The target is a protein from Bacillales annotated as 2-methoxy-6-polyprenyl-1,4-benzoquinol methylase, mitochondrial. Its site is mostly helical, a surface of aromatic and aliphatic side chains bordered by lysines and a loop.

Target sequence: MGKLFAKWYDFFMNPLEKTAFKALRKKLLSNATGSVLEIGSGTGVNFPFYIEAKSVTAIEPSQYMLKNSVSKIQQATVPIEVIQAGAEQLPFPDHSFDCVVATLVFCTILDRDKAMIEIKRVCKPDGQILLFEHVRMDNRFLSHLQDFFTPIWKKICDGCCLNRETLKLLIDHNLKIINVEKHYQGLFLLIEARNVPENK

The binder is a 76-residue miniprotein that meets this surface with two helices.

Starting binder sequence: SKLREEYKALLKEMKAFIALFKEIVKIANKEEEDEELKQMLRELYKEYKKMFKKMKKEMMEEVKEDEKEEAKEKKQ

The two are predicted to dock like this:
């Protein structure tokens, strides 16, 4: 991620974080316990909201974003370590984490199926998976209209359009959906899921 | 400098975004019935203006440091 893009990202996202997302992140992350893996930590916006976790290991592929997360590590009340890595190949053993967290990250992942395979691999059986994502709207008319414009939207959004199918991705990979909260008329979801052991 | 021109272009894009967002807020104030959503959009617009002022200051300070470094290199 380049310096100019990171500045545009900060400009676009910081007001959203301050006004719309803070309460949602706090609600979701208060449920994270044990050894936690965070996918795509960015500038560390989640780090102050972990309360019950024993430890958090975060991955972020951008060195610039990782460097800018240091001040948020200092604001955290739990131990946090950040590693430069991508989600498609996680540098961890099988069954390493009690909980995996991903917030507003799937639109940036190139191969989401490969990332989900890795998430399930490193997450313990019956482990917790917590998501905050921009998703496809439930309204049938609007969802069909969105599908009609998706090819054009992909060119405009530089790959960010795929978050609209995140719930389907979880279902296709056999995660057990525990709870789904809809926010801002279904534009954003908070999702709690469980990693399903083999043979279930 | 190259950095000055890059940042000037980026700031221009941020300004254009804020102008577009102002129009979105005007439309929502007329047409949207959800008062909490309308209030959130108005607050968000205020925060974008504040963020622009903050980032402009920081980016111009970076440009001044970069141009100082360039001047130093030319003397050597």

All structures and binding effects described here, however plausible, are computed predictions and have not been measured.

In the starting model, binder helix 1 lays L10, M14, F17 and I18 across a patch formed by target L4, W8, F11 and F12. Helix 2 surrounds target P15 with L44, E47, Y48 and M51. Each mutant carries one change and is compared with the reference, the best design up to that point, which at first is the starting binder.

With M55W, in helix 2, the complex is predicted to be more loosely bound. The methionine lies against target K7 and F11. Tryptophan stays with K7 and hydrogen bonds to its backbone, but gives up F11, and binder Y7 loses its hold on target K3, L4 and K7. The rigid ring probably fits poorly where a flexible chain lay, and new contacts from binder L3, E13 and D34 do not make up the difference.

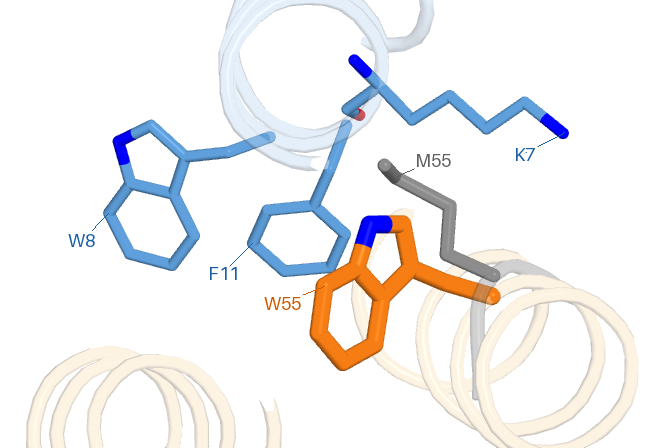
M55W beside target K7, W8 and F11, with the old binder laid onto the new pose, the old side chain gray, the new one orange and target residues blue. The close-ups each come from a single predicted structure, whose polar contacts are dashed; a bond that most other predictions lack is treated as absent in the text.

In essence, K2E, at the beginning of helix 1, moves predicted binding neither up nor down. Neither lysine nor glutamate keeps steady contact with the target, which likely explains why reversing the charge matters so little. Binder L10 slips off target L4 without evident cost, and the reference keeps K2.

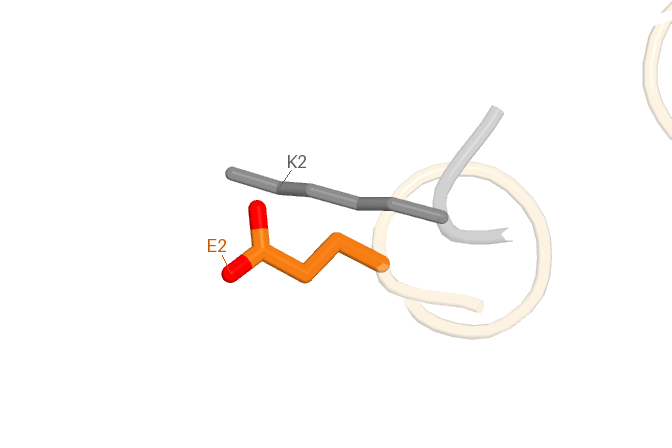
K2E, with no target residue near enough to be drawn.

E62W, in helix 2, appears neutral for modelled binding. The glutamate forms salt bridges with target K3 and K7, whereas tryptophan only grazes K7; elsewhere, binder D34 comes against target Q185. Salt bridges open to water often contribute little, because the separated charges are already well solvated, and that may be the case here. E62 stays.

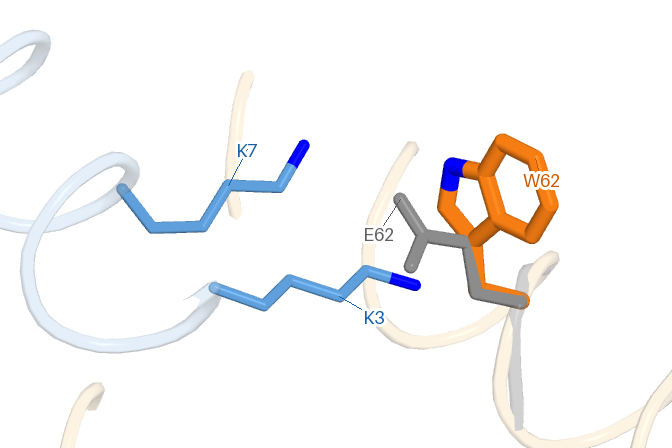
E62W with target K3 and K7, the old binder superimposed on the new pose.

L37S, within helix 2, strongly disfavors predicted binding. The leucine only brushes target Q185, yet the serine mutant cannot be placed reliably on the target. So slight a contact does not explain so large a loss. Leucine may support the binder's own helix and core, a role for which small, polar serine is poorly suited.

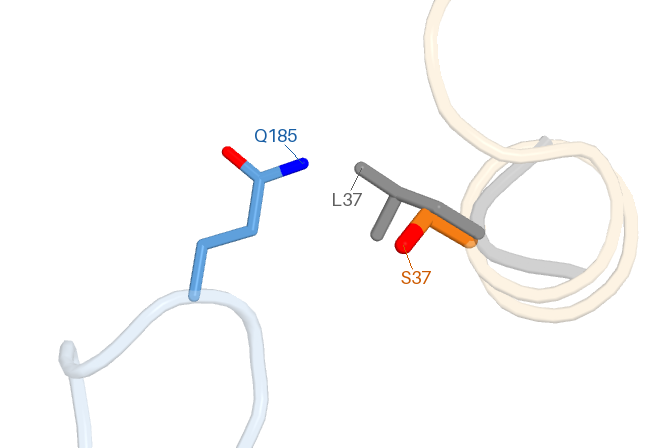
L37S near target Q185, the mutant laid onto the earlier design's pose.

With E32V, in the loop between the binder's helices, the complex is predicted to be more tightly bound. Glutamate makes only glancing contact with target Q185, while valine settles against the ring of target F141. Binder F21 and I24 also gain contact with target F149 and F148, respectively, and binder D34 hydrogen bonds to the backbone of target Q185. A nonpolar group is cheaper to take out of water than a carboxylate, and it plausibly helps seat this end of the binder on the aromatic patch. This mutant becomes the reference.

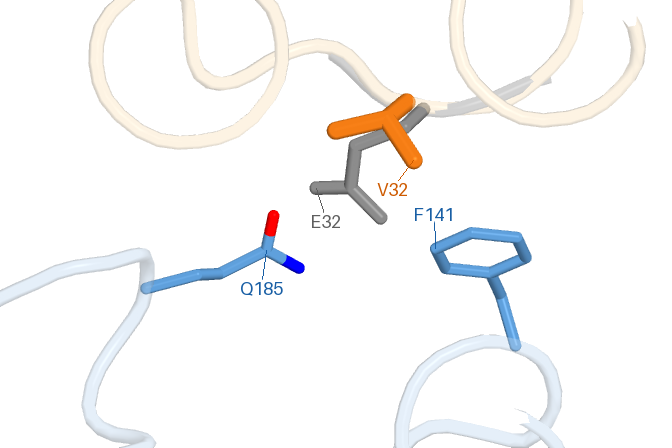
E32V with target F141 and Q185, the old binder laid onto the new pose.

On balance, M59D, in helix 2, leaves computed binding about where it was. Both side chains lie against target K7, and aspartate adds a salt bridge to it. Other contacts shift: binder E13 gains a hydrogen bond to target W8, for example, while binder M14 leaves that ring. The gains and losses may simply cancel, and the change is not carried forward.

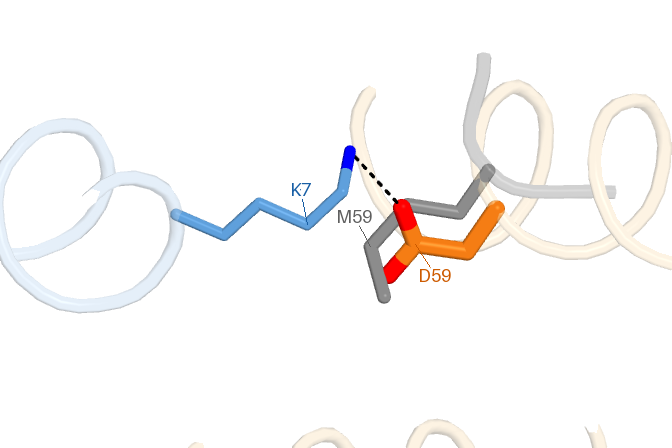
M59D next to target K7.

Y48D, in helix 2, appears to hurt modelled binding severely. The tyrosine nestles among target F11, F12 and P15 and hydrogen bonds to the backbone of F12. With aspartate, no dependable arrangement of the complex emerges. A short, charged side chain presumably can neither cover this nonpolar surface nor reach the backbone as tyrosine does.

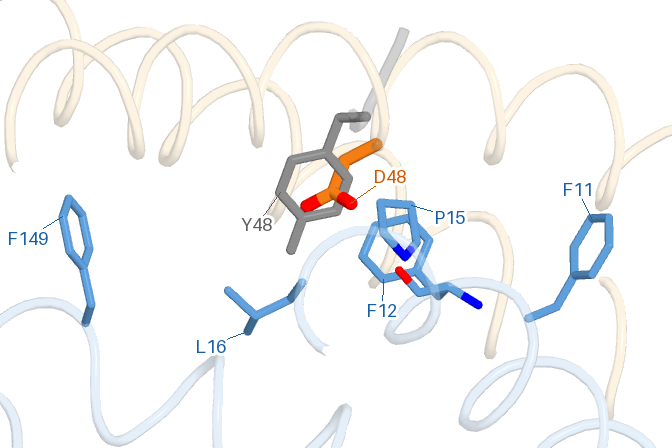
Y48D among target F11, F12, P15, L16 and F149.

L37Y, early in helix 2, disfavors predicted binding. In the current reference, the leucine rests against target L142 and Y184. Tyrosine keeps Y184 but trades L142 for Q185, and neighboring binder E36 loses its hydrogen bond to the Y184 backbone. The longer, flat side chain seems a poorer match for this space than branched leucine.

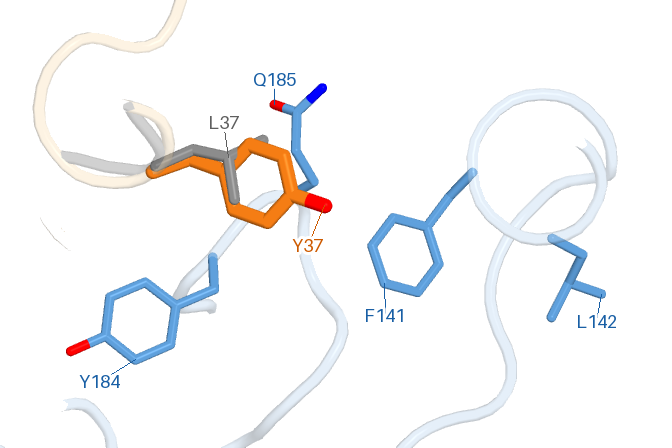
L37Y with target F141, L142, Y184 and Q185.

With L37E, at the same position, the complex is predicted to be far more loosely bound. Glutamate hydrogen bonds to target Q185 and the backbone of Y184, but it too leaves L142. Binder F17 and F21 lose target F149, although binder L20 picks it up, and binder Y7 loses target K7. The new bonds probably fail to repay the cost of partly burying a charge. Together, the serine, tyrosine and glutamate mutants suggest that this position needs a medium-sized nonpolar side chain.

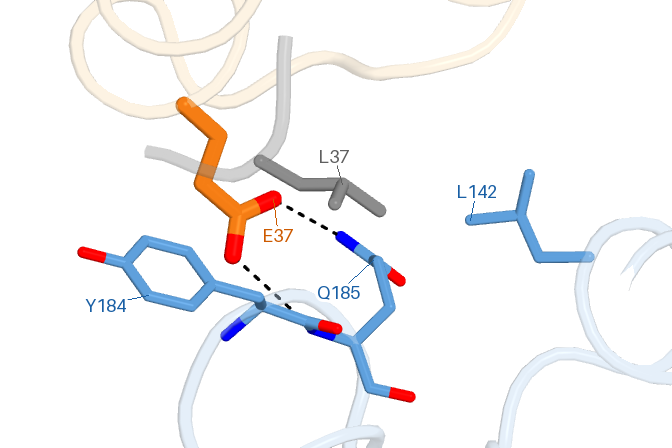
L37E with target L142, Y184 and Q185.

In effect, I27K, late in helix 1, pushes predicted binding in neither direction. Isoleucine touches target F141, while lysine finds no lasting partner. Hydrogen bonds from binder D34 and E36 to the target stretch from H183 to Q185 also disappear. These contacts seem dispensable, perhaps because other binder residues still cover F141. The reference keeps I27.

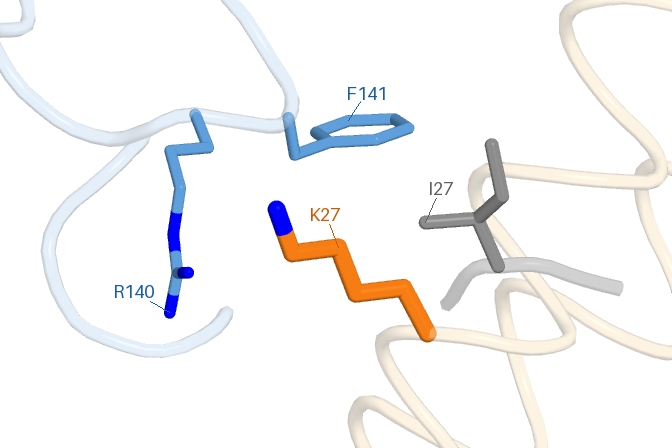
I27K near target R140 and F141.

E47W, in helix 2, appears very damaging to computed binding. The glutamate runs alongside target P15, K18 and T19 and forms a salt bridge with K18. The tryptophan mutant yields no trustworthy bound structure, so the cause can only be inferred. The ring may be too bulky, and removing the negative charge may leave binder K50 and target K18 to repel each other.

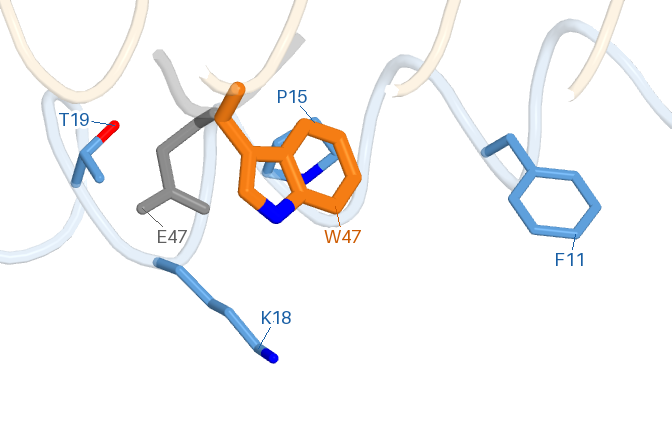
E47W with target F11, P15, K18 and T19.

M55W, made this time within helix 2 of the binder carrying V32, disfavors predicted binding. Methionine here reaches target K7, D10 and F11, but tryptophan retains only K7. Binder F21, L37 and L41 gain contacts, while binder Y7 again parts from target K3, L4 and K7. The same losses in both backgrounds strengthen the inference that a bulky ring here disturbs the seating of helix 1.

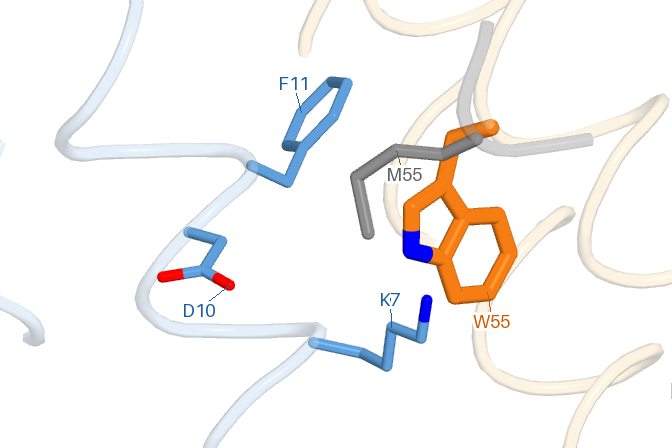
M55W with target K7, D10 and F11.

With E36Y, near the start of helix 2, the modelled complex is more loosely bound. Glutamate hydrogen bonds to target H183 and the Y184 backbone and leans against Y184, whereas tyrosine makes no consistent contact. The I27K mutant loses the same hydrogen bonds without penalty, so they are unlikely to be the whole explanation. The lost packing against Y184, or the accompanying separation of binder Y7 from target K7, may contribute.

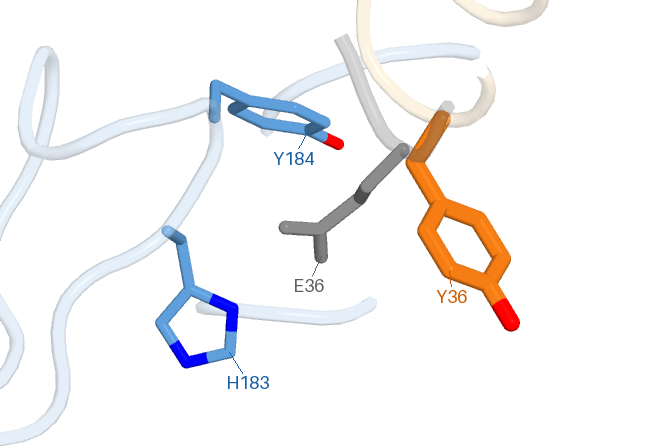
E36Y beside target H183 and Y184.

Overall, L20E, in helix 1, pushes predicted binding upward. Both side chains lie against target F148, and glutamate forms no salt bridge or hydrogen bond with the target. Binder F21 gains F148 and binder I24 gains target H144, while binder L37 shifts from target L142 to Q185 and binder D34 loses its bond to the Q185 backbone. The contacts offer no clear cause. Glutamate's methylene groups may preserve the packing while its charge faces water, letting helix 1 settle more favorably. This mutant, which also carries V32, becomes the reference.

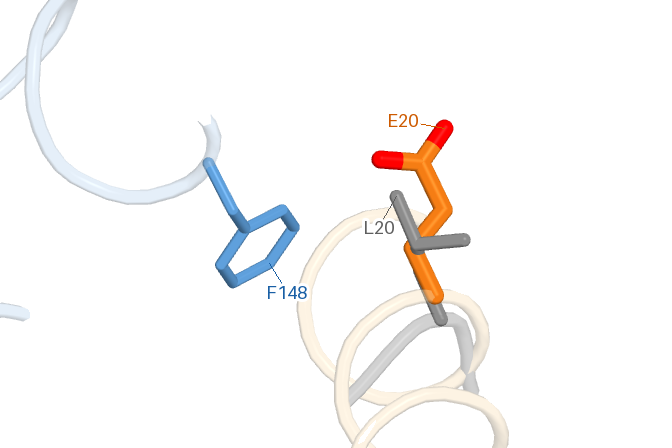
L20E beside target F148.

I24F, one turn further along helix 1, appears to hurt modelled binding. Isoleucine fits among target F141, H144 and F148, and phenylalanine keeps these partners and adds L145. Touching more residues evidently does not ensure a better fit. The larger ring may crowd a space that isoleucine already fills, though the contacts alone do not show this.

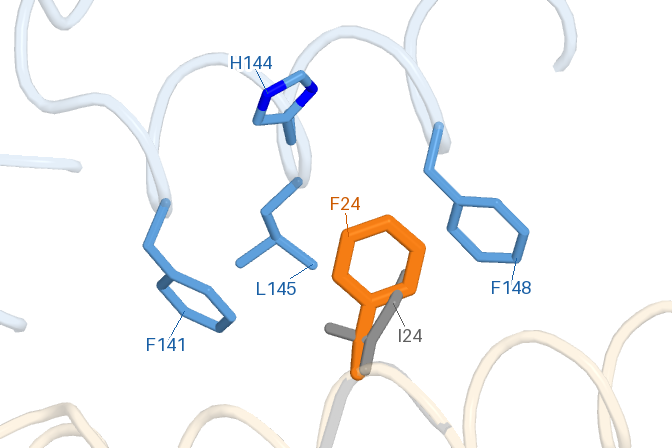
I24F among target F141, H144, L145 and F148.

The best design of the series carries E32V and L20E. It is predicted to bind far better than the starting binder, and its interface is modelled with confidence.

Final binder sequence: SKLREEYKALLKEMKAFIAEFKEIVKIANKEVEDEELKQMLRELYKEYKKMFKKMKKEMMEEVKEDEKEEAKEKKQ

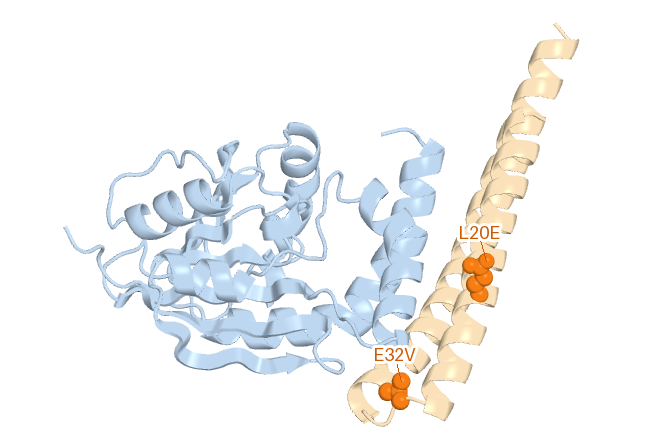
The whole final complex, with the target pale blue, the binder pale orange and the side chains changed by L20E and E32V as orange spheres.

The predictions favor a binder that covers both of the target's aromatic patches, one around W8, F11 and F12 and the other around F141, F148 and F149. Binder F17 and Y48 span the two with aromatic rings, and Y48 adds a hydrogen bond to the target backbone. Around them, the preferred binder side chains are nonpolar and moderate in size: valine at 32 against target F141, isoleucine at 24, leucine at 37 beside target Y184, and flexible methionine at 55 against target F11. Glutamate is favored at binder position 47 opposite target K18, at 36 near target H183, and at 20 beside target F148.

Binder positions 2, 27, 59 and 62 tolerate the changes tried, and adding or removing a salt bridge to target K7 makes little predicted difference. The changes to avoid, according to the models, are a small polar or acidic residue at 37, aspartate in place of the ring at 48, and bulky aromatic replacements at 24, 36, 37, 47 and 55.